Sequence changes in a minibinder against an immunoglobulin domain

The surface covered by the binder is made mostly of loops, with a short stretch of strand, and mixes exposed hydrophobic and aromatic side chains with polar ones. It belongs to an immunoglobulin domain-containing protein from Archelosauria. All structures and binding effects described here are computed, and none is measured.

Target sequence: MGPTPAFLVLLGAMWTCLLSAAPQAFPAPSISLIPSGSIIPGTNMIIRCWADLSGMRFLLYKVGVLDALRHVEPAGNKGEFPITNARQEDSGNYTCRYQTLDEPPKWSYHSNPVELVVKGIPSEIPTCQAKSSQHQPSP

Starting binder, 66 residues: QPGRLYTAEELRRMDRAERRRIFAEPLGQPDPARFDRIFDRFLEAALRSGAPVDATDFRRFFEGAQ

This is the structural model for those sequences.
Amino acid sequence: MGPTPAFLVLLGAMWTCLLSAAPQAFPAPSISLIPSGSIIPGTNMIIRCWADLSGMRFLLYKVGVLDALRHVEPAGNKGEFPITNARQEDSGNYTCRYQTLDEPPKWSYHSNPVELVVKGIPSEIPTCQAKSSQHQPSP
Amino acid sequence: QPGRLYTAEELRRMDRAERRRIFAEPLGQPDPARFDRIFDRFLEAALRSGAPVDATDFRRFFEGAQ
Repeated sequence: MGPTPAFLVLLGAMWTCLLSAAPQAFPAPSISLIPSGSIIPGTNMIIRCWADLSGMRFLLYKVGVLDALRHVEPAGNKGEFPITNARQEDSGNYTCRYQTLDEPPKWSYHSNPVELVVKGIPSEIPTCQAKSSQHQPSP
Repeated sequence: QPGRLYTAEELRRMDRAERRRIFAEPLGQPDPARFDRIFDRFLEAALRSGAPVDATDFRRFFEGAQ
């Protein structure tokens, strides 16, 4: 007879417990904005995603849009997504995730979102206020 | 688990009750007819994308569809 039932049951119970909790995807990556915080229009910036794994394709998403905005081929453990000449329309919440290069690919969970704020053109630009004051806006 | 990923084919095979249990309950039980319409749009988008989705993807899609 093989090993005692108690030993086999203990190993089997540990295995069963681990399998019942196993995640269905790779761990979520980290995400950040470079530079962080609000930016003004025309600023160049990078959304950076990274994971503890290498050889993965990273995909960038904007919240509310189901399709990936962009993807980058594997380059170490990170994916970088430049935004050049940022516009107010680029504002929003972004996530990323990664995938293997298999067919079909295996996926990670989405990162936590980061919020990009591209400040609006100041309505406070003096030109508009100066013209309004000088033109008697008495309608 | 809230982060479980579903393929578009898995979503297509779900009946209405399962769709509502998994995707509507976390949203506070929205109007069923509105939920079903938005879910159909979400499913169509997921089929085109080919990428798996989770309940958080749906929540964000649903909020944007107001």

At the start, binder Arg4 and Leu5, in the N-terminal loop, touch target Gln24 and Tyr109 respectively. In a later binder loop, Ala51 and Pro52 lie against target Trp107, and the Pro52 backbone hydrogen-bonds to target Arg97. Binder Phe42 in helix 3 and Asp57 in helix 4 meet target Leu66, while binder Arg60 meets target Val63. Each trial makes one or more swaps in the binder and is compared with the working design, the best so far.

For the Arg4Tyr variant, the interface is predicted to bind better. The tyrosine keeps this loop position against target Gln24, and the backbone of binder Leu5 gains a hydrogen bond to that glutamine. A flat ring with fewer rotatable bonds than arginine may steady the loop. The swap enters the working design.

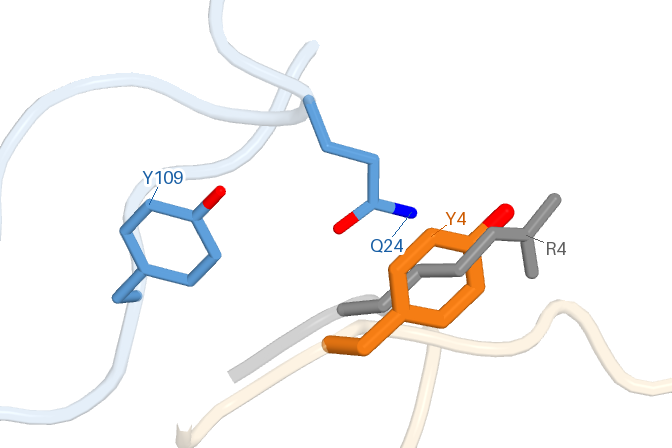
Arg4Tyr near target Gln24 and Tyr109, with the old side chain gray, the new one orange and target residues blue. Only one of the repeated predictions is pictured each time, with dashes for its possible hydrogen bonds; the description keeps to bonds found in a majority of the models.

Should Arg60Trp be adopted, the target is expected to be held more tightly. Both side chains reach from helix 4 to target Val63, but the broad indole is probably a better partner for a hydrophobic valine. Elsewhere, binder Arg48 gains a salt bridge to target Asp67, which may contribute. Trp60 is kept.

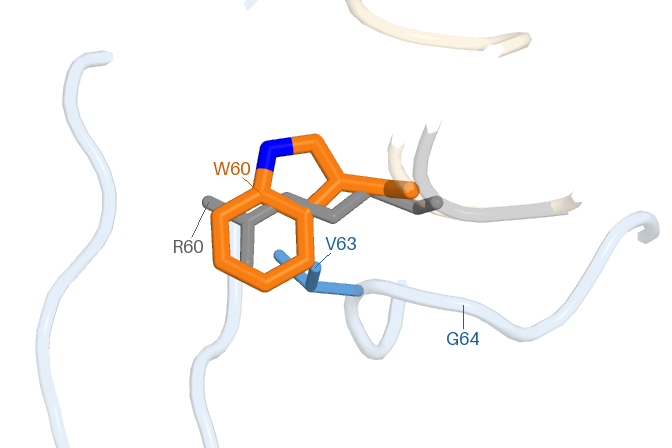
Arg60Trp with target Val63 and Gly64.

The binding call for Gly3Ser is a predicted weakening. The loop glycine grazes target Gln24 and Tyr109, whereas serine makes no lasting contact. Binder Leu5 picks up target Ala25 and binder Asp57 regains target Leu66, without making up the difference. The loop may need glycine's backbone freedom, and Gly3 stays.

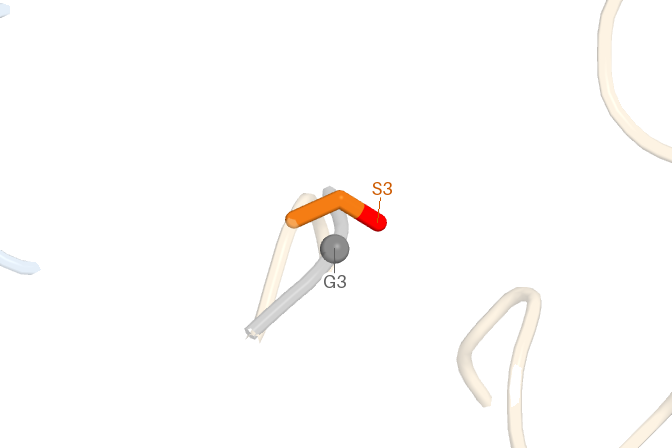
Gly3Ser, with no target residue near enough to draw.

In summary, Arg48Tyr is a predicted setback. Arginine on helix 3 pairs with the negative charge of target Asp67, while the neutral tyrosine finds no stable partner. Binder Leu5 also loses both its hydrogen bond and its packing with target Gln24. These losses seem to outweigh a new contact between binder Trp60 and target Thr95, so Arg48 remains.

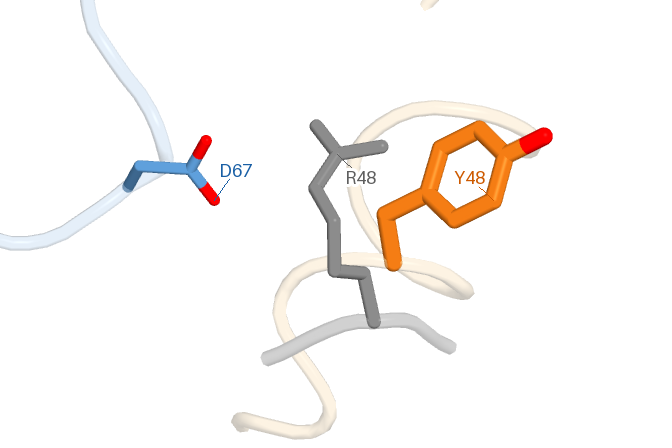
Arg48Tyr beside target Asp67.

For the Leu5Gln/Pro32Gly/Asp57Glu/Phe62Tyr variant, binding is predicted to improve. Gln5 preserves leucine's backbone hydrogen bond to target Gln24 and its contacts with Gln24 and Tyr109. On helix 4, Asp57 only brushes target His110, but glutamate, one carbon longer, rests against it and forms a hydrogen bond. Binder Trp60 also gains target Thr95 and Pro113. Binder positions 32 and 62 stay off the target before and after. The longer reach of Glu57 is a plausible cause, though no single swap can take the credit. All four are carried forward.

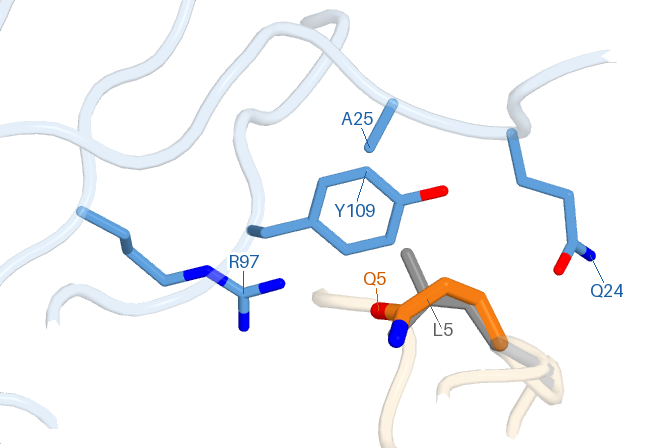
Leu5Gln with target Gln24, Ala25, Arg97 and Tyr109.

Should Ile38Val be adopted, the modelled hold on the target is about equally tight. Neither side chain at this helix 3 position engages the target, and removing one carbon appears to matter little. The working design keeps Ile38.

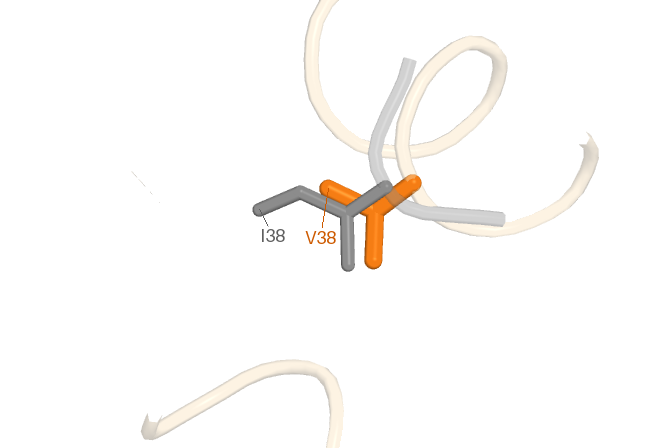
Ile38Val, with no target residue within drawing range.

The call for Gly64Ala is improved predicted binding. The binder's glycine in helix 4 has no lasting contact, but the added methyl group lets it meet the target's own Gly64. A target glycine leaves room for a close approach, and alanine's preference for helices may also help. Ala64 joins the working design.

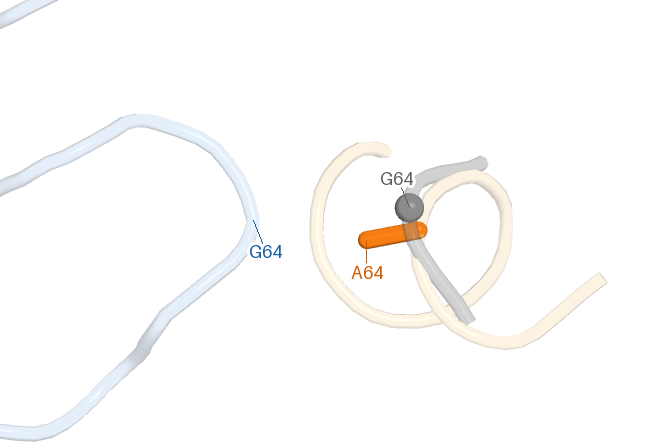
The binder's Gly64Ala swap opposite target Gly64.

Pro52Arg amounts to a large predicted setback. The backbone hydrogen bond to target Arg97 survives, but the contact with target Trp107 disappears. Proline both stiffens a loop and sits well on an aromatic face. Arginine likely gives up these advantages while bringing a positive charge near Arg97. Pro52 is retained.

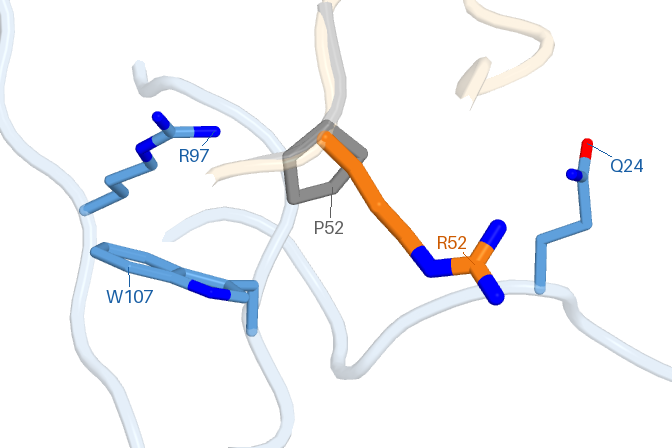
Pro52Arg among target Gln24, Arg97 and Trp107.

For the Tyr4Phe/Gln5Glu/Val53Ala/Glu57Lys variant, predicted binding is far worse. The complex cannot be placed reliably, so there are no new contacts to interpret. In the working design, binder Tyr4 and Gln5 hold target Gln24, Val53 touches target Leu66, and Glu57 meets both Leu66 and His110. The swaps remove a hydroxyl, add a negative charge, shrink a hydrophobic group and reverse a charge. The damage cannot be assigned to any one, and none is kept.

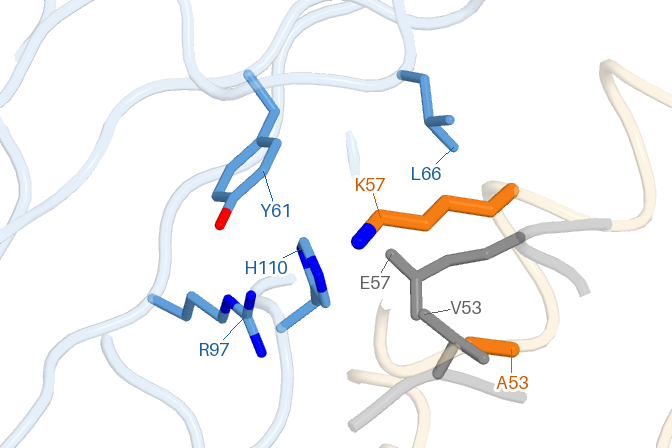
Glu57Lys and Val53Ala with target Tyr61, Leu66, Arg97 and His110.

With Gln29Asp adopted, the target is expected to be held about as tightly. This loop position makes no sustained contact as either residue, so the added charge probably has little to act on. Gln29 stays.

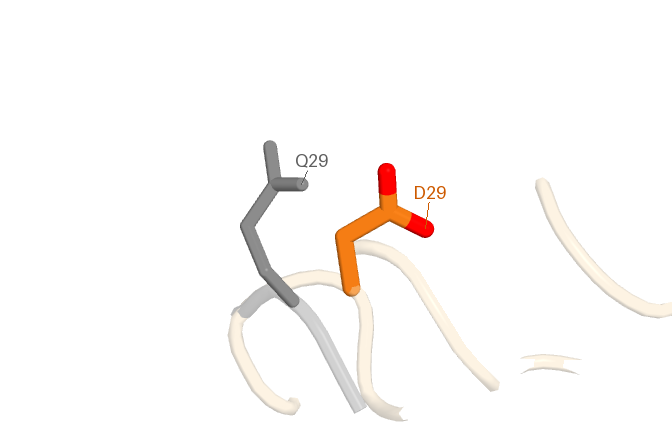
Gln29Asp, with no target residue close enough to show.

The call for Phe42Ile is weaker predicted binding. Phenylalanine on helix 3 lies against target Leu66, which the shorter, branched isoleucine hardly reaches. Binder Val53 also loses Leu66, and binder Ala64 loses target Gly64. New contacts arise, from the binder Gly50 backbone to target Trp107, binder Trp60 to target His110 and binder Phe61 to target Gly64, but apparently cannot replace the enclosure of Leu66. Phe42 remains.

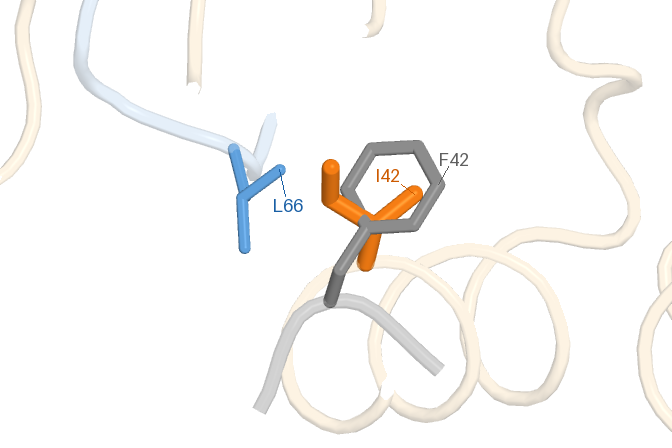
Phe42Ile next to target Leu66.

In short, Arg59Ile is predicted to be roughly neutral. Although it neighbors Trp60 in helix 4, this position engages the target with neither side chain, which may explain its tolerance of such different chemistry. The swap is not taken up.

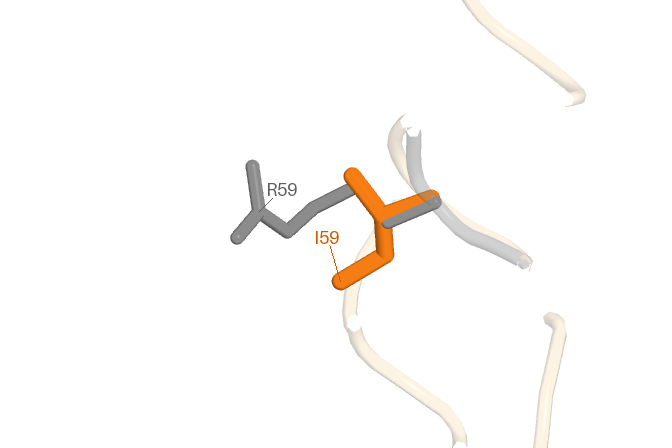
Arg59Ile, with no target residue near enough to include.

For the Phe61Pro variant, the interface is predicted to bind far worse. Phenylalanine contacts target Leu66, and with proline no dependable binding arrangement emerges. Besides removing the aromatic ring, proline lacks the backbone NH needed within a helix and probably distorts helix 4, which also carries Glu57, Trp60 and Ala64. Phe61 is kept.

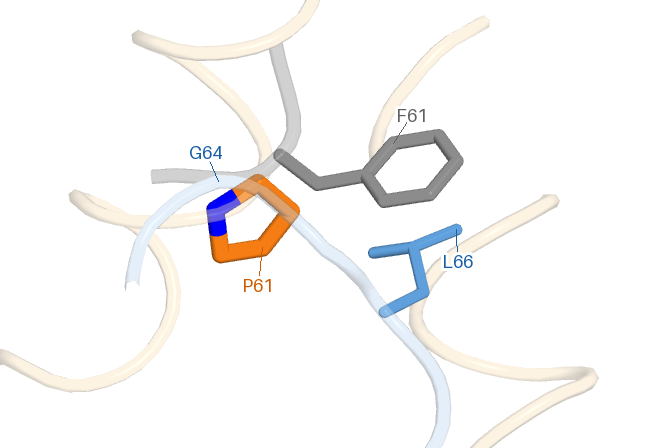
Phe61Pro with target Gly64 and Leu66.

Should Gln5His be adopted, the target is expected to be held much more weakly. Histidine still touches target Tyr109 but loses the packing and backbone hydrogen bond with target Gln24, and binder Pro2 comes away from Tyr109. Both leucine and glutamine support that bond, so the trouble may be the shape of the rigid ring displacing the loop. Gln5 stays.

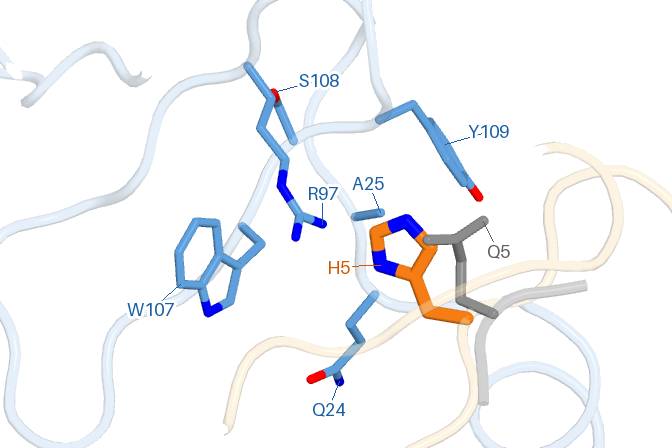
Gln5His among target Gln24, Ala25, Arg97, Trp107, Ser108 and Tyr109.

The binding call for Ala45Tyr is a predicted decline. Alanine on helix 3 touches target Leu66. Tyrosine keeps that contact, hydrogen-bonds to the Leu66 backbone and reaches target Asp67, yet binder Val53 loses Leu66. The added contacts do not explain the result, though the large ring may crowd the site. Ala45 is retained.

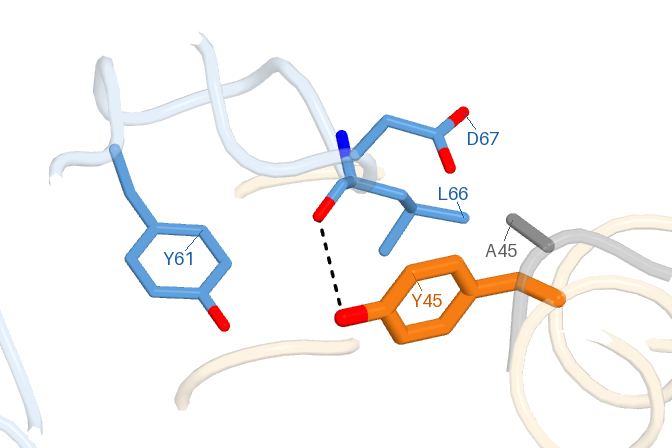
Ala45Tyr with target Tyr61, Leu66 and Asp67.

Val53Leu comes out as a roughly neutral change in predicted binding. The loop valine rests on target Leu66, while leucine leaves it and only skims target Arg97. This contact alone therefore seems dispensable, perhaps because other binder residues still surround Leu66. Val53 stays.

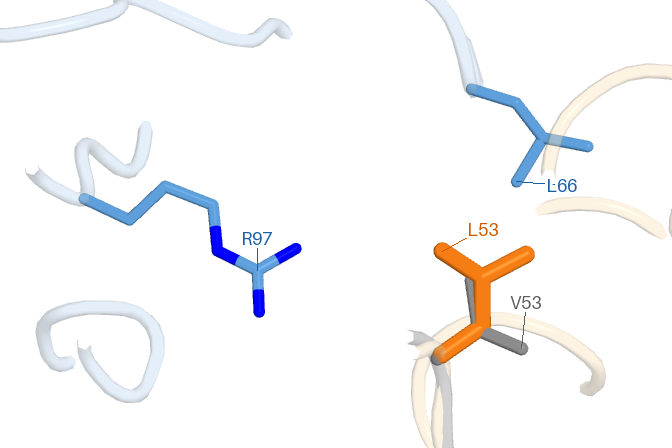
Val53Leu with target Leu66 and Arg97.

The best design overall carries Arg4Tyr/Leu5Gln/Pro32Gly/Asp57Glu/Arg60Trp/Phe62Tyr/Gly64Ala. It is predicted to bind far better than the starting binder, and its interface is modelled with confidence.

Final binder: QPGYQYTAEELRRMDRAERRRIFAEPLGQPDGARFDRIFDRFLEAALRSGAPVDATEFRWFYEAAQ

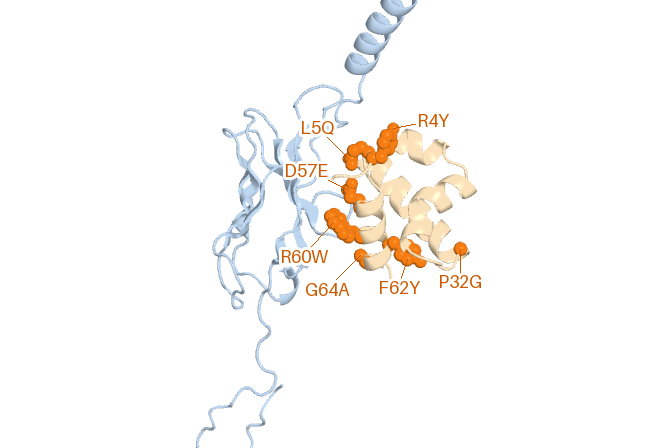
The final complex, with the target pale blue, the binder pale orange and side chains that differ from the start as orange spheres.

The predictions favor a close hydrophobic pocket around target Leu66, with aromatic rings at binder positions 42 and 61, a small residue at 45, and some latitude at 53. Nearby, they favor tryptophan at binder 60 over target Val63, Thr95 and Pro113, and alanine at binder 64 against target Gly64. The preferred polar partners are binder Arg48 for target Asp67 and, with less direct evidence, binder Glu57 for target His110.

Binder Pro52 is favored against target Trp107, with its backbone bonded to target Arg97. At target Gln24 and Tyr109, the modelled preference is for glycine at binder 3, tyrosine at 4, and a residue such as glutamine at 5 that preserves the backbone hydrogen bond. The predictions argue against proline at 61 in helix 4, histidine at 5, arginine at 52, added bulk at 45, a smaller side chain at 42 and loss of the charge at 48. The swaps tried away from the interface, at 29, 38 and 59, offer no clear predicted gain.